# Tuning an antibody Fv against a bacterial putative inner membrane protein

The target is a putative inner membrane protein from bacteria, or possibly one domain of it: MTTPCFRYQWDAAKALANRRKHGVSFDVAVGVFRDPLALTIADPAHSETEERWITLGVVPETGLLVVVHTWAEWSENEIDVRMISARRASRREQRDYEGGDL

The starting Fv, numbered sequentially along each chain: VH: QVQLVQSGAEVKKPGASVKVSCKASGYTPILSTTHWVRQAPGQGLEWMGRIKVYYNYPKYAPRLQDRVTMTRDTSTSTVYMELSSLRSEDTAVYYCARSDPYRKEYWGQGTTVTVSS VL: DVVMTQSPLSLPVTLGQPASISCKSSQSLLLLGRDNLLNWFQQRPGQSPRRLIYEASKRASGVPDRFSGSGSGTDFTLKISRVEAEDVGVYYCMQGRGTPHTFGQGTRLEIK

Predicted starting complex, target first:
């Protein structure tokens, strides 16, 4: 088992729209995947051919974020993540993060 | 198909330590978590702790945190649970269980640890 | 710690009849206002536990559809629509919402 390689990608127009709407860049938001206490659950609004996930995770400079993304494993060591949206967590979501450990 | 194989039964004296291994065969998602659960004879299940394997990040039940250590060996796909300062009440079957973010869960066959004074 | 309370603790059932097991938690198991992090496990005699239900109502892979879970927040139920001989064993609920994860006391299901 070797160190995993994460490849992050996103649609540039959607990243710009997300920054305007939520004030969060996807470049910063990928930091949620470095939080060992991050919570990941299935996103119930799946498309027929695409699995989506919601990850609650802390980014040191930004705080707790809610990120919608995909997750595709090529091998044990290689993961593709497509960022779909990112925003700051609500107070309710903060309490859920603090109380959770999946 | 993932299979978890645990190390064999152990007989220990009070005050000793035991280290139980849990080896995964087959593909295991990178974000898997390995939990340790024990069951004393005739009793229910007790969660001991978990390790987030990719992060090498353990967390332990408060009742056990001063005596339990969970580690991994990436080269062998093996997780270990070590319990020190053994007492007779630590006599139990020890299980490892592994989950991934896709809701799959796999259990080892169990390891009987007997502590007799 | 979240306390999980099961009832009944002993459940004798006639083959082919339905069975129902209750599990109550001392705290809500709801995550993000929608996901109830409640699991049901079956332990057959001499075997490791096996997960039947996750997220209160979702059947794990390979679990027969006679098993169903329901409930939300603090009150949960496992149902077996028609008990079969291979269903004998002990059933546990477990909260996965927070650490330490905690189990109910177990419900021993027997054929009478």

Every structure and binding verdict here comes from computation rather than experiment.

## Light CDR-L1 near target Asp96

Against the target, the light L32Y variant is predicted to perform far worse than the starting design, which is the baseline. Light Leu32 rests against target Ile41 and Glu93, while its backbone hydrogen-bonds to target Asp96. The variant has no reliable pose, so the cause is an inference: a bulky, rigid tyrosine may not fit where leucine does.

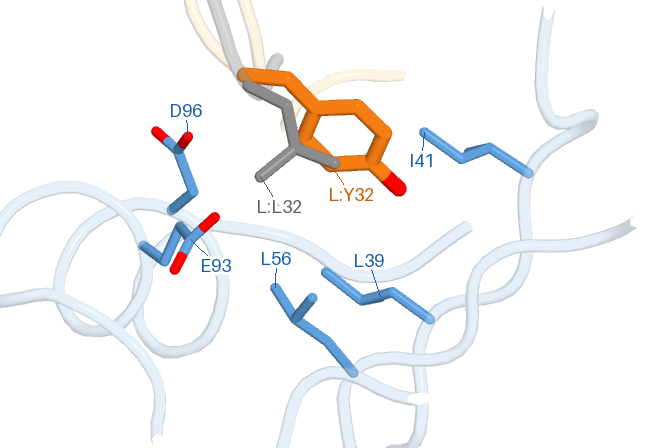
Light L32Y laid onto the baseline pose near target Ile41, Glu93 and Asp96, with the old side chain gray, the new one orange and target residues blue. Only one of the repeated predictions is pictured each time, with dashes for its possible hydrogen bonds; some don't hold up in repeat predictions, and the text doesn't count them.

Under light G33Y, predicted binding is worse. Light Gly33 only grazes target Arg92 and Asp96, and the tyrosine variant cannot be placed with confidence. With so little contact to lose, the cost may come from added bulk or from losing glycine's backbone freedom.

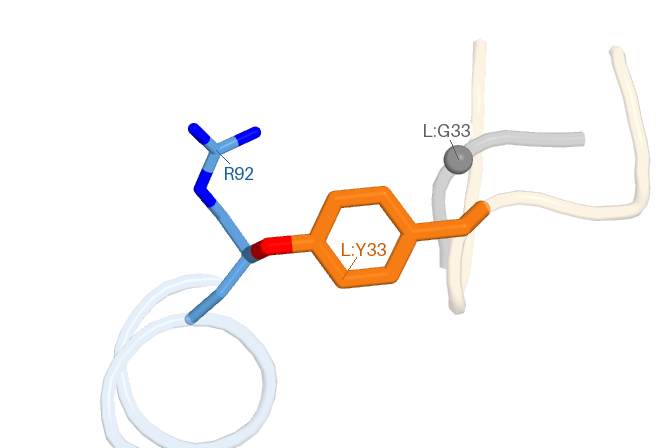
Light G33Y beside target Arg92.

## Heavy CDR-H2 and light CDR-L3 around target Asp101

Swapping in heavy R50P+Y57D is expected to leave the Fv a weaker binder. In the baseline, heavy Arg50 forms a salt bridge with target Asp101, and heavy Tyr57 lies against target Pro36 and Leu37. The new pose is uncertain, but proline cannot supply the positive charge and aspartate is a poor partner for nonpolar side chains. Either mutation could be responsible.

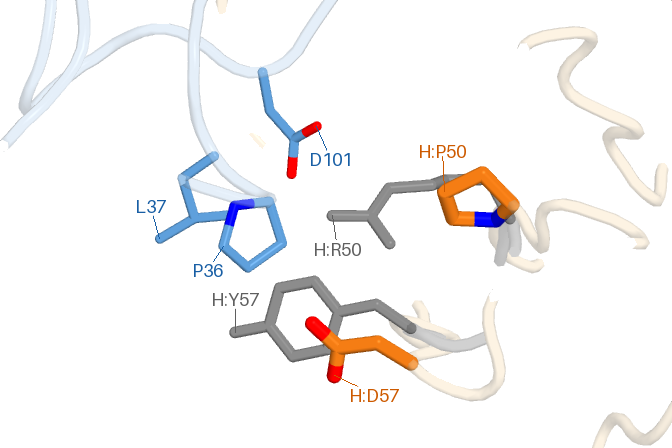
Heavy R50P+Y57D laid onto the baseline pose, with target Pro36, Leu37 and Asp101.

The computed verdict on light H101N is that binding worsens. Light His101 hydrogen-bonds to the backbone of target Asp101. Asparagine can also make hydrogen bonds, but it is smaller and may lack the reach, though there is no dependable pose to check this against.

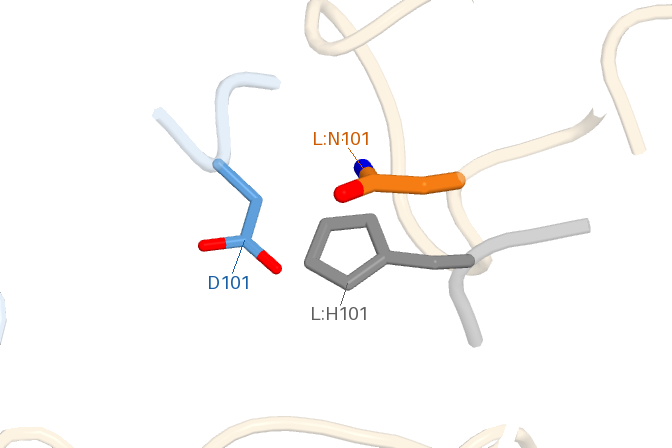
Light H101N beside target Asp101.

Modelled with the target, the light T99Y variant appears to be a much weaker binder. Light Thr99 sits against target Asp101, and no convincing complex emerges with tyrosine. Since heavy Arg50 and light His101 meet the same target residue, a large ring plausibly crowds the site.

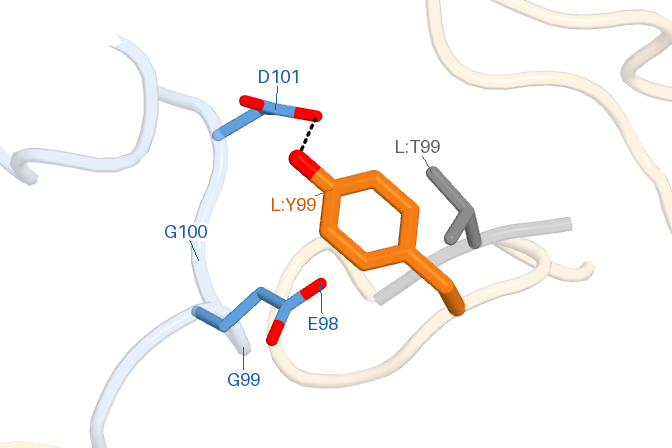
Light T99Y with target Glu98, Gly99, Gly100 and Asp101.

## Contacts with the target's loops

Light R34K is likely a setback for binding. Light Arg34, in CDR-L1, leans on target Pro44, while the lysine variant's placement is unresolved. The mutation keeps the positive charge, which suggests that charge alone does not account for what arginine does in this baseline.

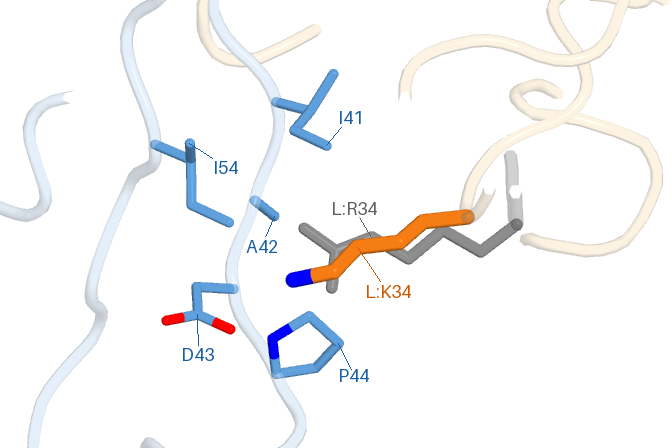
Light R34K with target Ile41, Asp43, Pro44 and Ile54.

The heavy Y57I variant performs far worse than the baseline in the prediction. This time the tyrosine covering target Pro36 and Leu37 is replaced on its own, and no trustworthy pose results. Isoleucine is hydrophobic but branched, so the missing feature may be a flat aromatic face, which stacks well on proline.

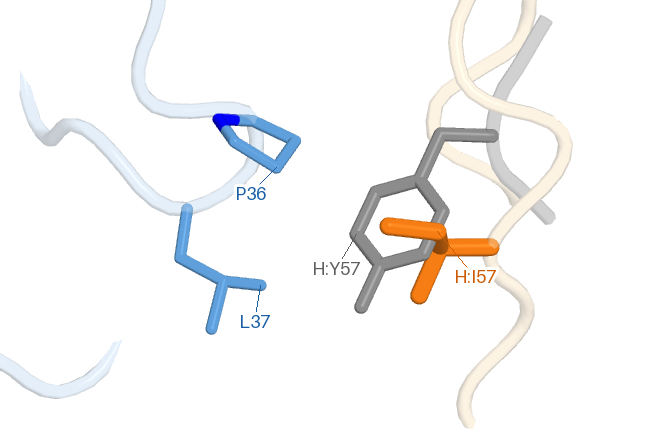
Heavy Y57I with target Pro36 and Leu37.

Under heavy Y55V, computed binding is much worse. Heavy Tyr55, also in CDR-H2, hydrogen-bonds to the backbone of target Phe33 and lies across target Asp35 and Pro36. The variant's contacts are unknown, but valine has no hydroxyl for that bond and is probably too short to cover the same surface.

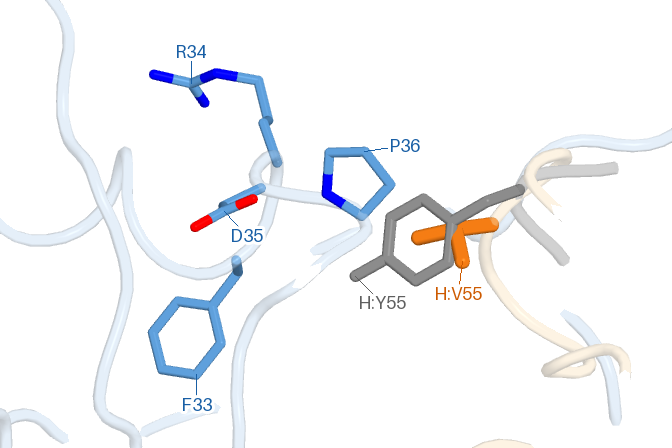
Heavy Y55V with target Phe33, Arg34, Asp35 and Pro36.

Swapping in light L37D is predicted to make the Fv a far weaker binder. Light Leu37, in CDR-L1, makes a hydrophobic contact with target Leu102, and the variant has no well-defined pose. Aspartate would put a charge against that nonpolar side chain, probably shedding water without gaining a partner.

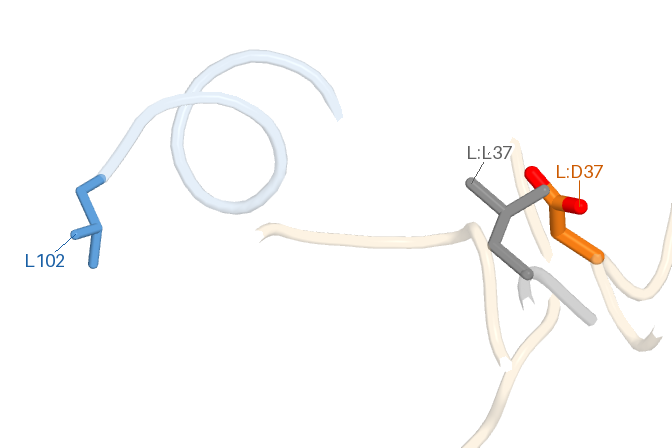
Light L37D beside target Leu102.

## The light chain at target Ile41 and Asp96

For light D35V+R97Y, the computed verdict is greatly improved binding, and both mutations enter the baseline. Light Asp35 hardly reaches target Ile41, whereas Val35 packs against it, a better chemical match for a nonpolar strand residue. Nearby, light Arg34 gains contact with target Ile41 and Ile54, and light Leu32 with target Asp96.

In CDR-L3, light Arg97 packs against and forms a salt bridge with target Asp96, and hydrogen-bonds to the target backbone at Asp96 and Gly99. Light Tyr97 instead hydrogen-bonds to target Asp96 and lies over Gly99 and Gly100, keeping the main-chain hydrogen bond with target Asp101. Glycines leave the backbone exposed, which may suit a flat ring. Neither mutation is tested alone, so the credit cannot be divided.

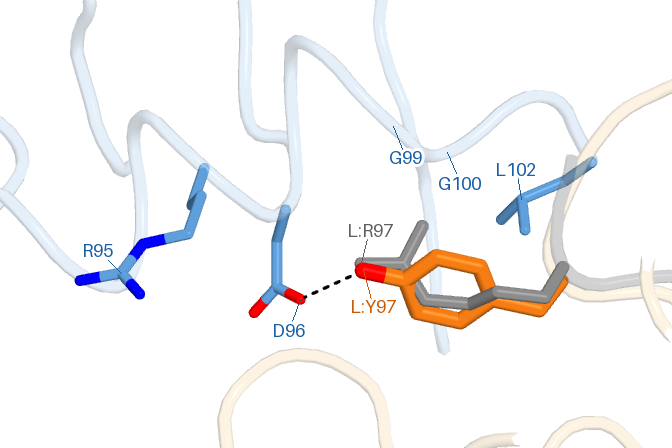
Light R97Y with target Arg95, Asp96, Gly99, Gly100 and Leu102.

## Heavy CDR-H3 at target Trp53

Modelled in the complex, the heavy R103G variant seems a stronger binder, and it becomes the baseline. Heavy Arg103 touches target Trp53, while glycine makes no lasting target contact. Elsewhere, heavy Ile30 gains packing on target Trp71 and a backbone hydrogen bond to target Glu73, and heavy Lys52 picks up a hydrogen bond to the backbone of target Leu102. In exchange, heavy Pro101 leaves target Thr40 and heavy Tyr102 leaves target Trp71. The benefit may be indirect, with glycine letting the heavy loops settle differently.

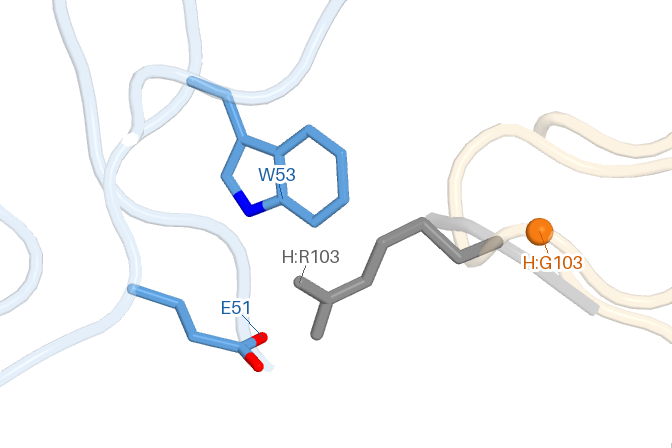
Heavy R103G with target Glu51 and Trp53.

Heavy P101I is a predicted improvement and is carried forward. Heavy Pro101 contacts target Trp53; isoleucine keeps that contact and also reaches target Thr40. Heavy Lys52 gains a salt bridge with target Asp101 as well. A longer hydrophobic side chain plausibly fills the space between the two strand residues more fully.

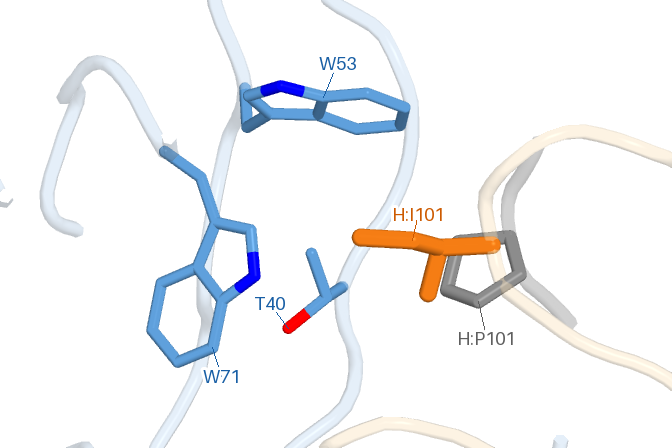
Heavy P101I with target Thr40, Trp53 and Trp71.

## Along target Asp96 to Asp101

The light L30F variant is predicted to perform on par with the baseline and is not kept. Leucine and phenylalanine at this CDR-L1 position both only brush target Asp96, so the larger side chain apparently finds no extra surface to use.

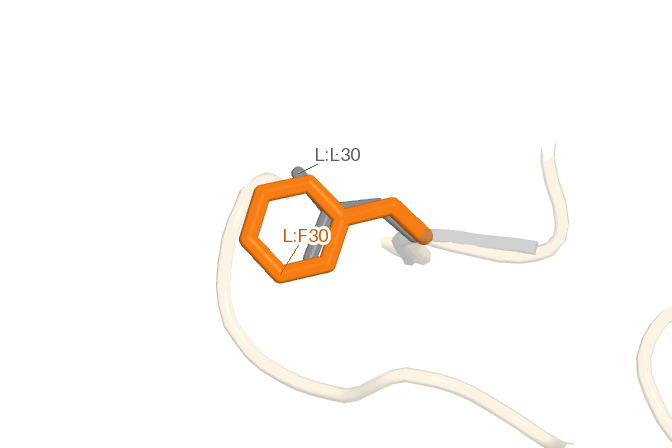
Light L30F, with no target residue close enough to be drawn.

Under heavy R50I + light Y97L, modelled binding is far worse. Heavy Ile50 still touches target Asp101 but cannot form arginine's salt bridge. Light Leu97 makes main-chain hydrogen bonds with target Gly100 and Asp101, but lacks tyrosine's bond to target Asp96 and its packing over the glycines.

Heavy Lys52 also loses its bonds to target Asp101 and Leu102, and heavy Tyr55 its contact with target Asp35. New contacts from heavy Tyr27 to target Ser75 and Glu76 evidently do not compensate. Disruption of the polar network is a reasonable explanation, though neither mutation can be singled out.

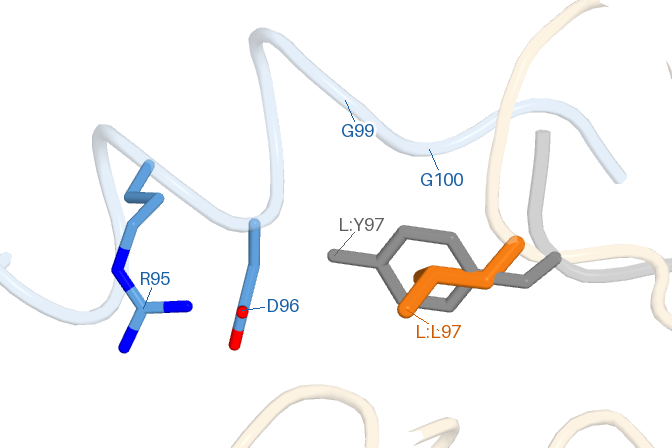
Light Y97L with target Arg95, Asp96, Gly99 and Gly100.

## The light chain at target Asp43 and Leu102

Swapping in light R34E is expected to leave an about equally good binder, and the baseline stays. Light Arg34 now packs against target Ile41 and Ile54 and forms a salt bridge with target Asp43; glutamate contacts target Ile41 and Pro44 instead. That salt bridge therefore seems dispensable. The contacts do not explain why charge reversal is tolerated when lysine is not, but those variants are made from different baselines.

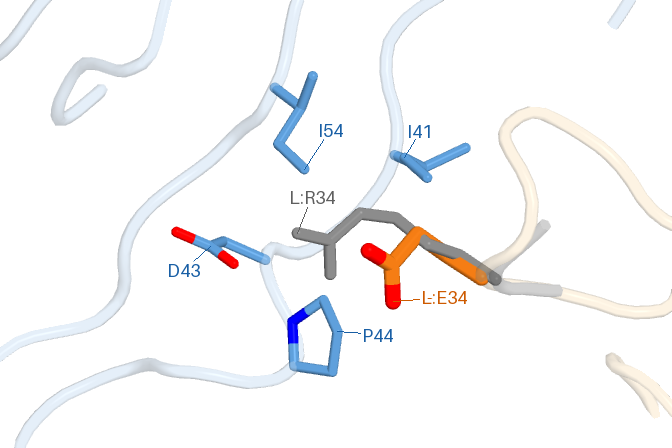
Light R34E with target Ile41, Asp43, Pro44 and Ile54.

The computed verdict on light L37M+Y97T is sharply worsened binding. Light Met37 preserves leucine's contact with target Leu102, but light Thr97 replaces all of tyrosine's interactions with just a main-chain hydrogen bond to target Gly100.

Heavy Lys52 trades target Asp101 and Leu102 for the backbone of target Ala38, and heavy Tyr27 stops packing on target Glu73. Heavy His35 gains a bond to the backbone of target Leu102, and heavy Arg50 adds packing on target Asp101. Losing the light Tyr97 ring is a plausible cause, although both variants that remove it carry a second mutation.

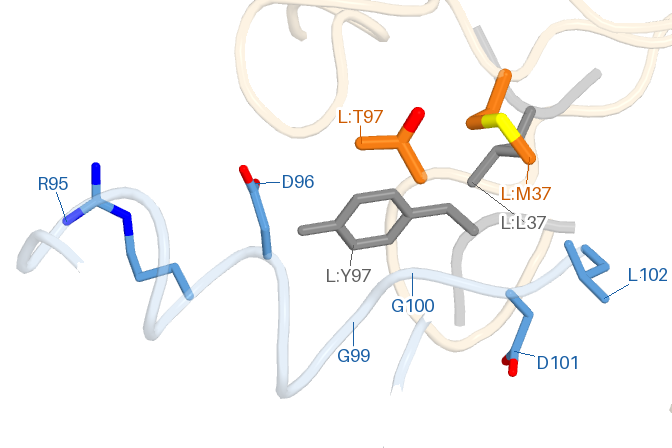
Light L37M+Y97T with target Asp96, Gly99, Gly100, Asp101 and Leu102.

## Heavy CDR-H2 at target Pro36

Modelled with the target, the heavy Y57W variant seems no different as a binder and is not adopted. Tryptophan keeps tyrosine's contact with target Pro36 but not with target Leu37. Set beside the isoleucine result on the earlier baseline, this suggests that an aromatic face on the proline is the useful feature.

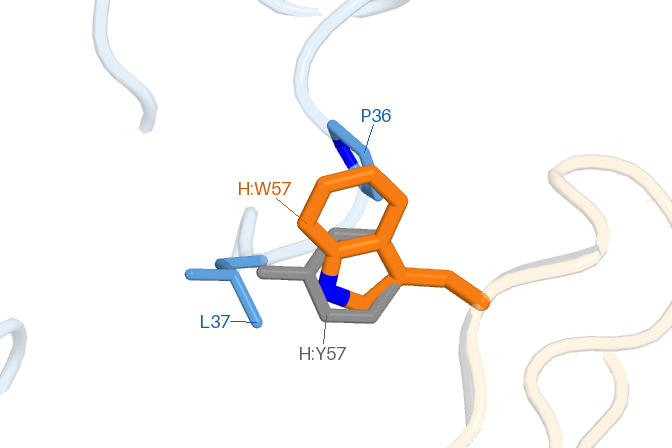
Heavy Y57W with target Pro36 and Leu37.

## The whole interface

The best design carries light D35V+R97Y and heavy P101I+R103G, and is predicted to bind far better than the start, with a confidently modelled interface.

Its sequence is: VH: QVQLVQSGAEVKKPGASVKVSCKASGYTPILSTTHWVRQAPGQGLEWMGRIKVYYNYPKYAPRLQDRVTMTRDTSTSTVYMELSSLRSEDTAVYYCARSDIYGKEYWGQGTTVTVSS VL: DVVMTQSPLSLPVTLGQPASISCKSSQSLLLLGRVNLLNWFQQRPGQSPRRLIYEASKRASGVPDRFSGSGSGTDFTLKISRVEAEDVGVYYCMQGYGTPHTFGQGTRLEIK

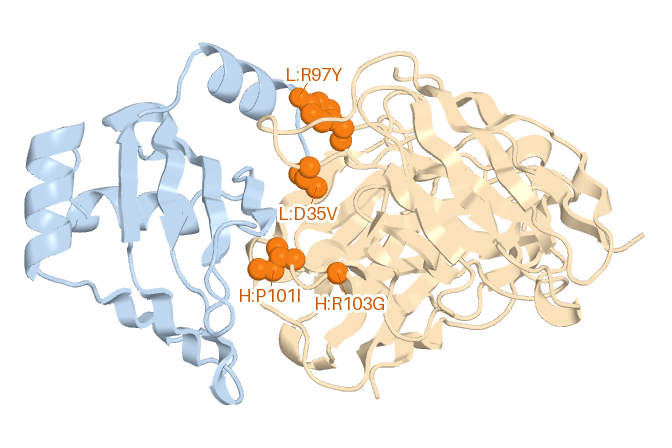
The final complex, with the target pale blue, the binder pale orange and the side chains that differ from the start as orange spheres.

Along target Asp96 to Leu102, the predictions favor polar contacts supported by close packing. Heavy Arg50 and Lys52 supply positive charge for target Asp101, while light His101 bonds to its backbone and compact light Thr99 fits alongside. Light Tyr97 covers the glycines, and light position 37 offers a nonpolar partner for target Leu102.

On the target's strands, they favor aliphatic side chains: light Leu32 and Val35 at target Ile41, and heavy Ile101 at target Thr40 and Trp53, with glycine nearby at heavy 103. Around target Pro36 they favor rings, with tyrosine at heavy 55 and tyrosine or tryptophan at heavy 57. The preferences at heavy 50 and light 35 and 97 rest on paired mutations, and that at heavy 52 on contacts alone.

The changes to avoid, as modelled, are bulky rings at light 32, 33 or 99, a negative charge at light 37, asparagine at light 101, lysine at light 34 (at least in the starting design), and non-aromatic replacements at heavy 55, heavy 57 and probably light 97.